Biochemist: This site on the STAS-like domain-containing protein from Neisseria sets acidic loops beside exposed aromatic rings. How does a nanobody satisfy both?

Target: MSDTVTLRIANYSNDPWGRNDEDNAKGLNGASFREKHLLPALEKSQTVIIDFNGLRDYLDSAFLGGVFVDLVKKNGFTYDQVRDRVKIHADFQYYPLTVGKILDLAESEQERLARLAQN

Starting nanobody: QVQLQESGGGLVQAGGSLRLSCAASGSISSSDPVGWYRQAPGKQRELVAAILDDGSIFYANSVKGRFTISRDNAANTVYLQMNSLKPEDTAVYYCNVLRKKRPGLLRPYWGQGTQVTVSS

This is the structural model for those sequences.
Amino acid sequence: MSDTVTLRIANYSNDPWGRNDEDNAKGLNGASFREKHLLPALEKSQTVIIDFNGLRDYLDSAFLGGVFVDLVKKNGFTYDQVRDRVKIHADFQYYPLTVGKILDLAESEQERLARLAQN
Amino acid sequence: QVQLQESGGGLVQAGGSLRLSCAASGSISSSDPVGWYRQAPGKQRELVAAILDDGSIFYANSVKGRFTISRDNAANTVYLQMNSLKPEDTAVYYCNVLRKKRPGLLRPYWGQGTQVTVSS
């Protein structure tokens, strides 16, 4: 049994983009990668590594939000579970930096809304 | 297409300062991420400093407090102010700009690099 599996986005598409089907209904977007590949991998392995190498263009925060943030917003993960179980392999350090930022921002917003709901 | 031209590198003694500039041939939006990377001989290129799409700034731990990234969007120019330079900062420094192509997609542009050499 493997504790770790790697998913290379370039193996699924030469032209991924968009957060979800509203952006890119005919191709691979953040939501479709999450639903078709990431979630099944998380069911079989404790840790999933997403490999961002091999793409000509880079994926921005919209795609990355559809992959990482939406695990929390749509699939019931906590932010700590996402950080612990979904790791990044990328030669270009933009990816871990941006994913870290959008997870931190989304977590802070969740905490703010929770404080407001207590009042 | 955007072409990037770095300048401001050179030889400097430890403790000295340099200011790197990166001039872009086309407009750079304030939401286009920019960064400075460096590569020493035999090592991987590493991120030194970046300004992200929301204006937030990142510094590598090895340069915090010594280096400052900034941008002048009217001049289409990115800067790296490097103070208290150390021999370990010796590297070729590269400018990077990520231009939005489509929602969720960025086109990367790189300069050809400028050599920074810090003598002890």
């Amino acid at each position: 049994m493997s504790d770790t599996v790697t998913l290379r986005i370039a193996n699924y598409s030469n032209d991924p983009w968009g957060r979800n089907d509203e952006d890119n209904a005919k191709g691979l977007n953040g939501a479709s990668f999450r639903e078709k590949h990431l979630l099944p991998a998380l069911e079989k392995s404790q840790t999933v590594i997403i490999d961002f190498n091999g793409l000509r263009d880079y994926l921005d925060s919209a795609f990355l939000g559809g992959v990482f943030v939406d695990l929390v917003k749509k699939n019931g993960f906590t932010y700590d579970q996402v950080r612990d179980r979904v790791k990044i392999h990328a030669d270009f350090q933009y990816y871990p930096l941006t994913v870290g930022k959008i997870l931190d921002l989304a977590e802070s917003e969740q905490e703010r809304l929770a404080r407001l709901a207590q009042n | 297409q955007v072409q990037l031209q770095e300048s401001g590198g050179g030889l400097v003694q430890a403790g000295g300062s340099l200011r790197l500039s990166c001039a872009a041939s086309g407009s750079i939006s304030s939401s286009d991420p920019v960064g400075w990377y460096r590569q020493a001989p035999g090592k991987q290129r590493e991120l030194v400093a970046a300004i992200l799409d929301d204006g937030s700034i990142f510094y590598a731990n090895s340069v915090k407090g010594r280096f400052t990234i900034s941008r002048d969007n009217a001049a289409n120019t990115v800067y790296l102010q490097m103070n208290s330079l150390k021999p370990e900062d010796t590297a070729v420094y590269y400018c990077n700009v990520l231009r939005k192509k489509r929602p969720g997609l960025l086109r990367p542009y790189w300069g050809q690099g400028t050599q920074v050499t810090v003598s002890s």

Structural biologist: All structures and outcomes here are computed, not measured. Numbering is sequential, not Kabat. The binder's CDR3 lies along the target's loops, pairing arginines with Asp15 and Asp57. Its CDR2 meets the helical target residues Ser61, Leu97 and Lys101, while its framework covers target Phe92.

Biochemist: What is the expected effect of G104R/L105E/P108Q in CDR3?

Structural biologist: Much weaker predicted binding, with no reliable pose. Originally, binder Gly104 hydrogen-bonds to target Asp60, Leu105 rests on target Trp17 and Asp57, and Pro108 on target Tyr58. Glutamate near those acids may be repelled, but the mutations aren't separated.

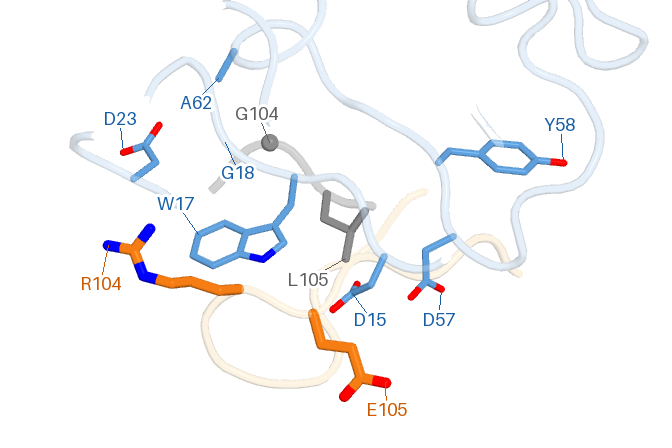
G104R and L105E overlaid on the earlier pose near target Trp17, Asp23 and Asp57, with old side chains gray, new ones orange and target residues blue. Dashes in these pictures mark polar contacts in a single prediction; the description keeps to bonds found in a majority of the models.

Biochemist: Does R102S/P103R improve binding, or is it a liability?

Structural biologist: Neither; it's predicted to be neutral. Binder Arg103 inherits Arg102's salt bridge to target Asp15 and contact with Trp17, suggesting either position can supply the charge. Binder Gly104 loses its hydrogen bonds, and we keep the starting design.

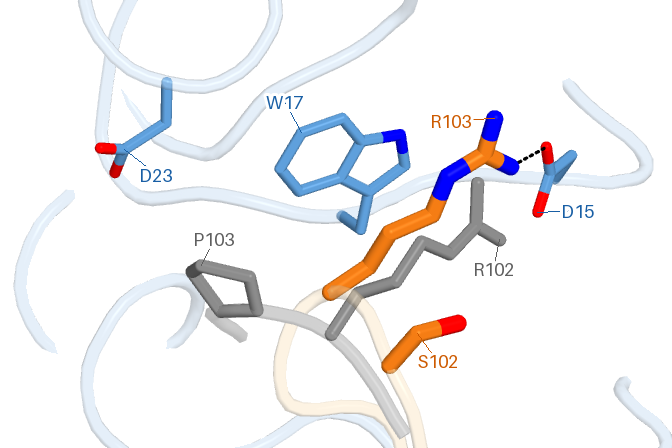
R102S and P103R beside target Asp15, Trp17 and Asp23.

Biochemist: Would G104F compromise the hold on the target?

Structural biologist: Yes, the modelled hold loosens. The ring adds packing around target Trp17, Asp23 and Ala62, but one hydrogen bond to Asp60 goes, as do those from binder Pro103 to target Gly18 and binder Asp53 to target Ser61. Accommodating it may shift the neighbors.

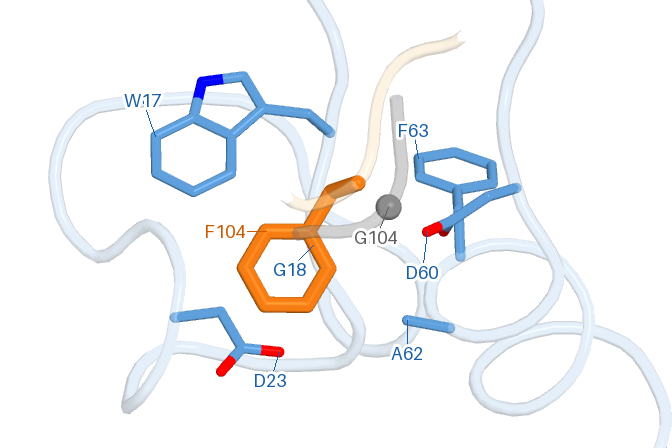
G104F among target Trp17, Asp23, Asp60 and Ala62.

Biochemist: How does D53E/F58H in CDR2 change binding?

Structural biologist: It boosts predicted binding, and this mutant becomes the working design. Binder Asp53 bonded to target Ser61 and Lys101. The longer glutamate gives up that salt bridge but hydrogen-bonds to Ser61's side chain and backbone and to Tyr94, despite nearby target Asp60. Binder His58 rests on target Leu97 as phenylalanine did. Extra reach plausibly helps, though neither mutation appears alone.

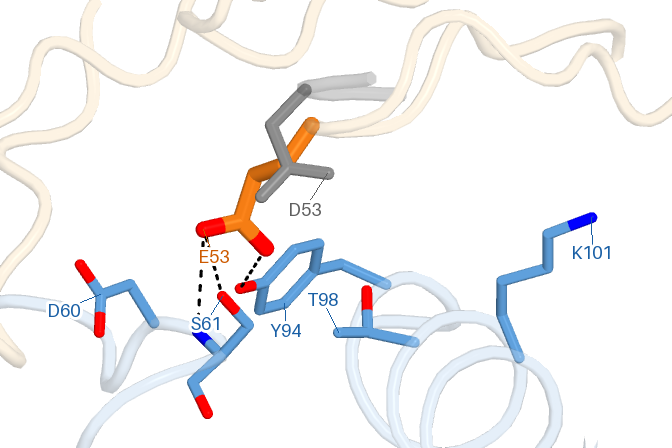
D53E near target Asp60, Ser61, Tyr94 and Lys101.

Biochemist: Is L98H/G104E likely to hurt the interaction?

Structural biologist: Yes, severely in the prediction, and no convincing pose emerges. Binder Leu98 sat against target Tyr58, Phe92 and Tyr94, where polar histidine may fit poorly. Glutamate would also bring negative charge toward target Asp60.

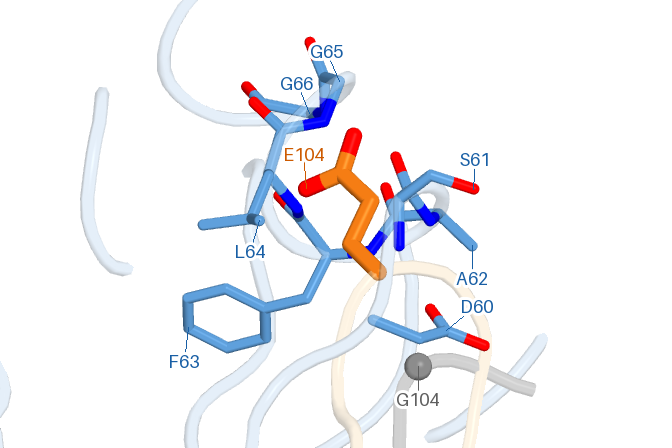
G104E overlaid on the earlier pose near target Asp60, Ser61 and Ala62.

Biochemist: What should we expect from E53D/H58N/P108Q?

Structural biologist: A large drop in predicted binding. Binder Asp53 keeps just a hydrogen bond to target Ser61, losing Tyr94. Binder Asn58 still touches target Leu97, and Gln108 gains a hydrogen bond to target Tyr58. That fits the argument for glutamate's reach without proving it.

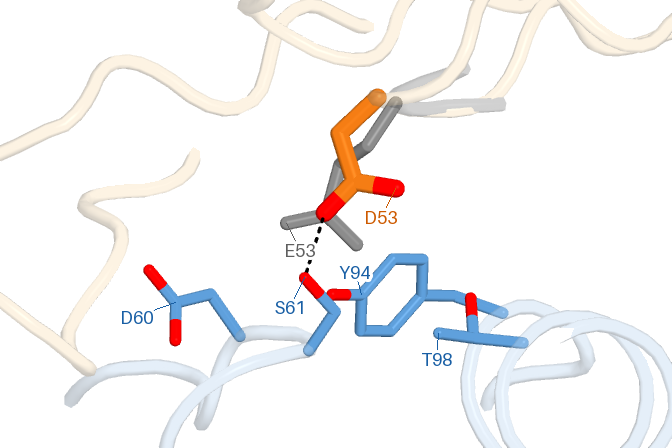
E53D beside target Ser61 and Tyr94.

Biochemist: Is L52N/G104L/R107K an improvement or a liability?

Structural biologist: A serious predicted liability, leaving the pose uncertain. Binder Leu52 lay against target Leu97 and Lys101, a greasy contact asparagine may serve poorly. But binder Gly104 and Arg107, partners of target Asp60 and Asp57, change too.

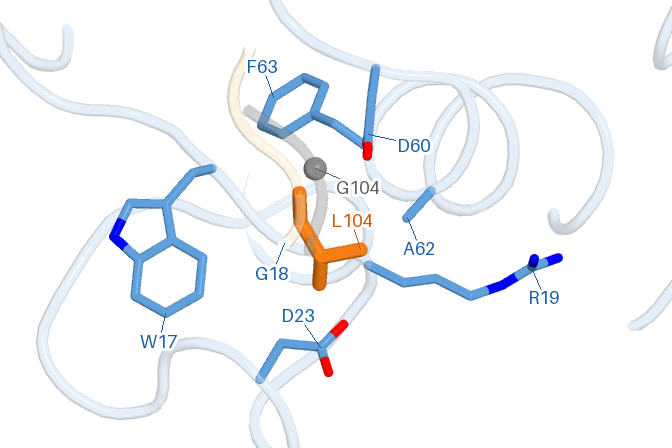
G104L near target Trp17, Asp23 and Asp60.

Biochemist: Would K101I in the binder's CDR3 loosen its hold?

Structural biologist: Unlikely; the hold is predicted to tighten, so the mutation joins the working design. The lysine had no consistent partner, and isoleucine only grazes target Asp57. The contacts don't explain this gain.

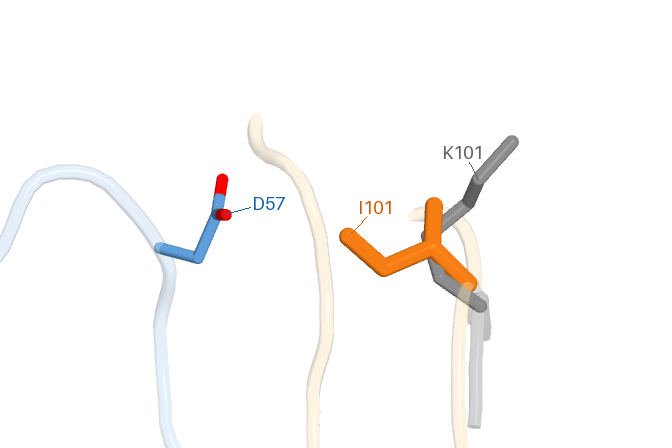
Binder K101I near target Asp57.

Biochemist: What does G104L/R107P do to binding?

Structural biologist: It badly erodes predicted binding, and the nanobody docks differently. Binder Leu104 merely brushes target Asp15 instead of bonding to Asp60, and Pro107 loses arginine's salt bridge to target Asp57. Proline may also distort the loop.

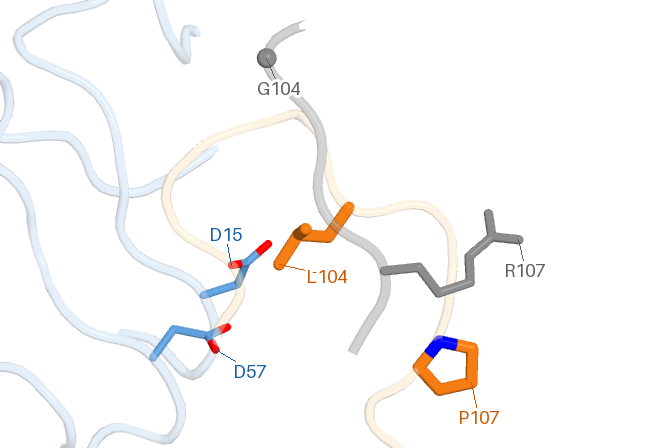
G104L and R107P near target Asp15 and Asp57, with the old binder overlaid on the new pose.

Biochemist: Is G104M likely to hurt?

Structural biologist: Yes, predicted binding falls. Methionine packs where phenylalanine did, but glycine's hydrogen bonds to target Asp60 vanish. So do binder Lys100's salt bridge to Asp60 and Pro103's contacts with target Trp17 and Gly18. Here the packing apparently can't repay those losses.

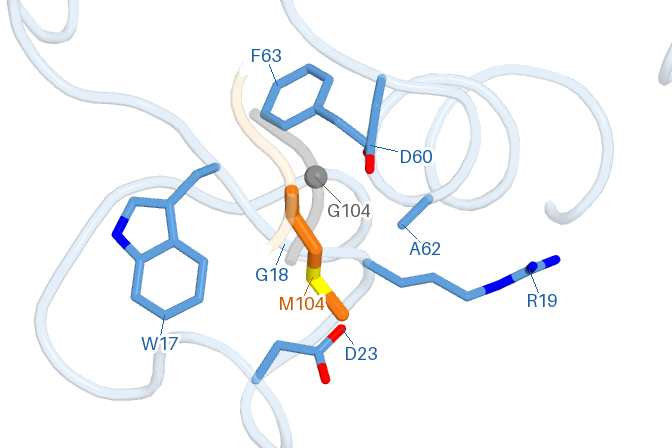
G104M among target Trp17, Gly18, Asp23 and Asp60.

Biochemist: What effect is expected of L106F/R107E?

Structural biologist: Greatly diminished binding in the model. Binder Phe106 preserves leucine's contacts, including the backbone hydrogen bond to target Tyr58, although binder Leu98 loses touch with that ring. Glu107 replaces the salt bridge to target Asp57 with like charges, the likelier culprit.

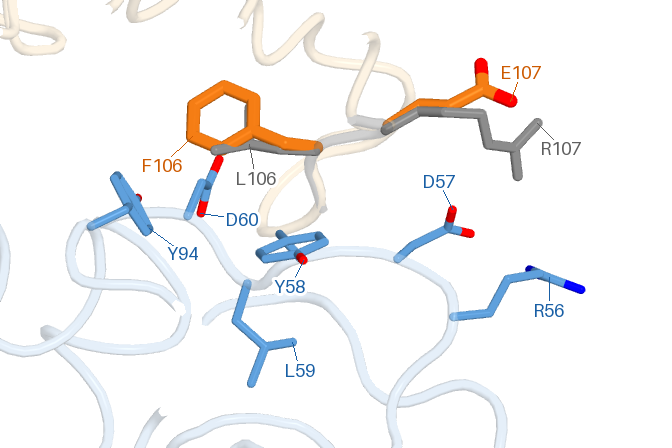
L106F and R107E near target Asp57, Tyr58 and Tyr94.

Biochemist: Does H58Y/R102V help or hinder?

Structural biologist: It's a major predicted liability. Binder Tyr58 still rests on target Leu97, and Val102 on target Trp17, but the Asp15 salt bridge disappears. Unlike in R102S/P103R, no neighboring arginine takes over, which may explain the difference.

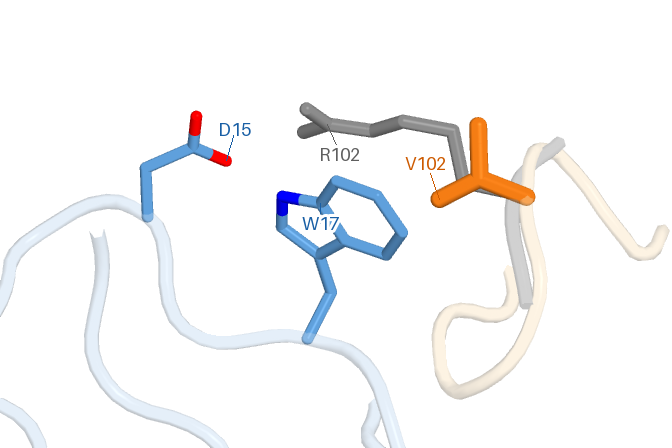
R102V beside target Asp15 and Trp17.

Biochemist: Would G104Y compromise the hold?

Structural biologist: Yes, the predicted hold is far weaker. Tyrosine hydrogen-bonds to target Asp23 and keeps one bond to Asp60, yet binder Lys100 and Pro103 lose the same contacts as with methionine. Why it fares so much worse is unclear.

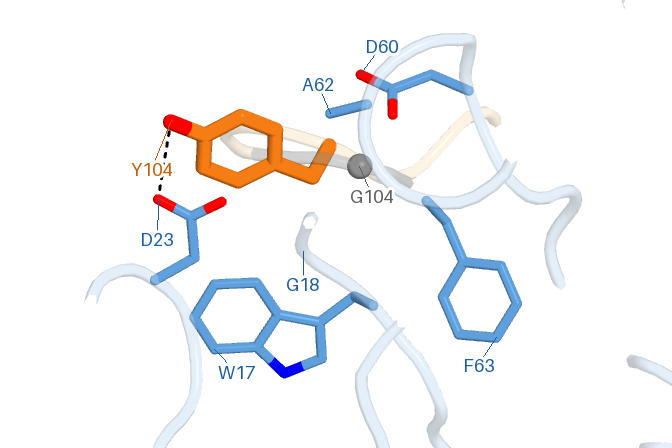
G104Y among target Trp17, Asp23 and Asp60.

Biochemist: How does G104K/R107Y alter binding?

Structural biologist: It sharply erodes modelled binding. Binder Lys104 forms a salt bridge with target Asp23, but glycine's hydrogen bonds go, as do the bridges from binder positions 100 and 107 to target Asp60 and Asp57. A new charge pair apparently can't replace the established ones.

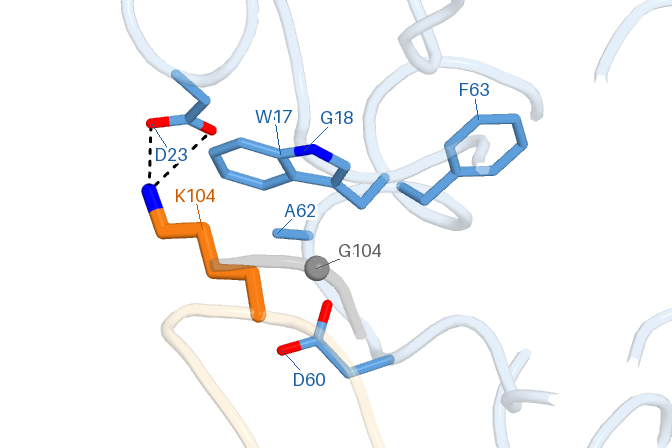
G104K near target Asp23, Asp60 and Ala62.

Biochemist: Is K100R/G104M/P108Q likely to hurt the interaction?

Structural biologist: No, it's predicted to help, and becomes the working design. Binder Met104 packs on target Trp17, Gly18, Asp23 and Ala62, while Arg100 holds the Asp60 salt bridge that lysine lost with G104M alone. Binder Gln108 adds a hydrogen bond to target Tyr58 and packing on Phe92. Arginine's broader charged group may make methionine affordable, but the credit belongs to the combination.

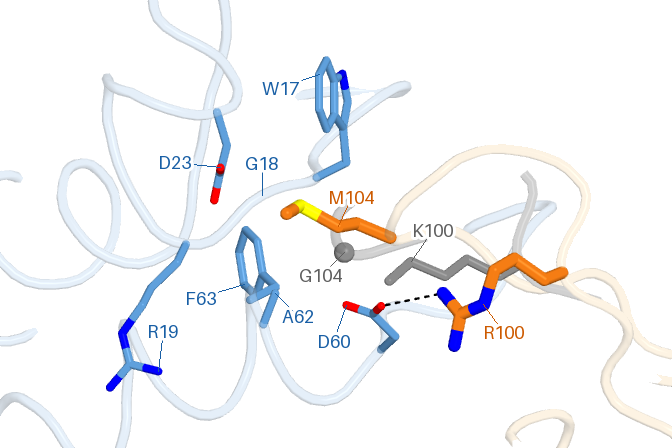
K100R and G104M near target Trp17, Asp23, Asp60 and Ala62.

Biochemist: What is expected from P33V in CDR1?

Structural biologist: Essentially no change in predicted binding, so proline stays. Both small nonpolar side chains rest on target Tyr94.

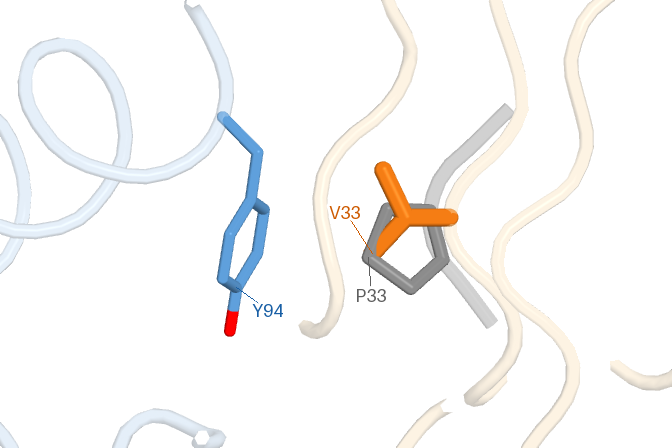
P33V beside target Tyr94.

Biochemist: Which design comes out best?

Structural biologist: The one carrying D53E/F58H/K100R/K101I/G104M/P108Q, with a confidently modelled interface and far better predicted binding than the start.

Final nanobody: QVQLQESGGGLVQAGGSLRLSCAASGSISSSDPVGWYRQAPGKQRELVAAILEDGSIHYANSVKGRFTISRDNAANTVYLQMNSLKPEDTAVYYCNVLRRIRPMLLRQYWGQGTQVTVSS

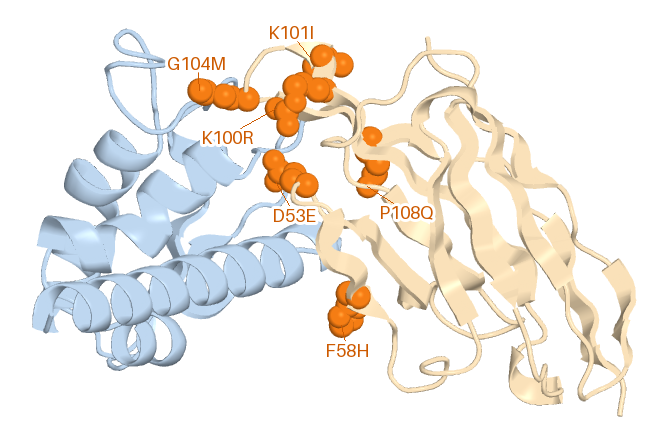
The final complex, with the target pale blue, the binder pale orange and side chains differing from the start as orange spheres.

Biochemist: So what does this target want from a binder?

Structural biologist: The predictions favor positive charges facing its aspartates: binder Arg100 for Asp60, Arg107 for Asp57, and arginine at 102 or 103 for Asp15. They favor binder Glu53 reaching target Ser61 and Tyr94, and isoleucine over lysine at binder 101. The best design covers target Tyr58, Phe92 and Tyr94 with binder Leu98, Leu106, Gln108, Tyr37 and Trp110, and target Leu97 with binder Leu52 and His58.

They argue against removing those salt bridges, adding acids to the CDR3 tip, or making the packed leucines polar, though that evidence comes from combined mutations. At binder 104, they favor glycine over a lone bulky replacement, and methionine only alongside Arg100 and Gln108.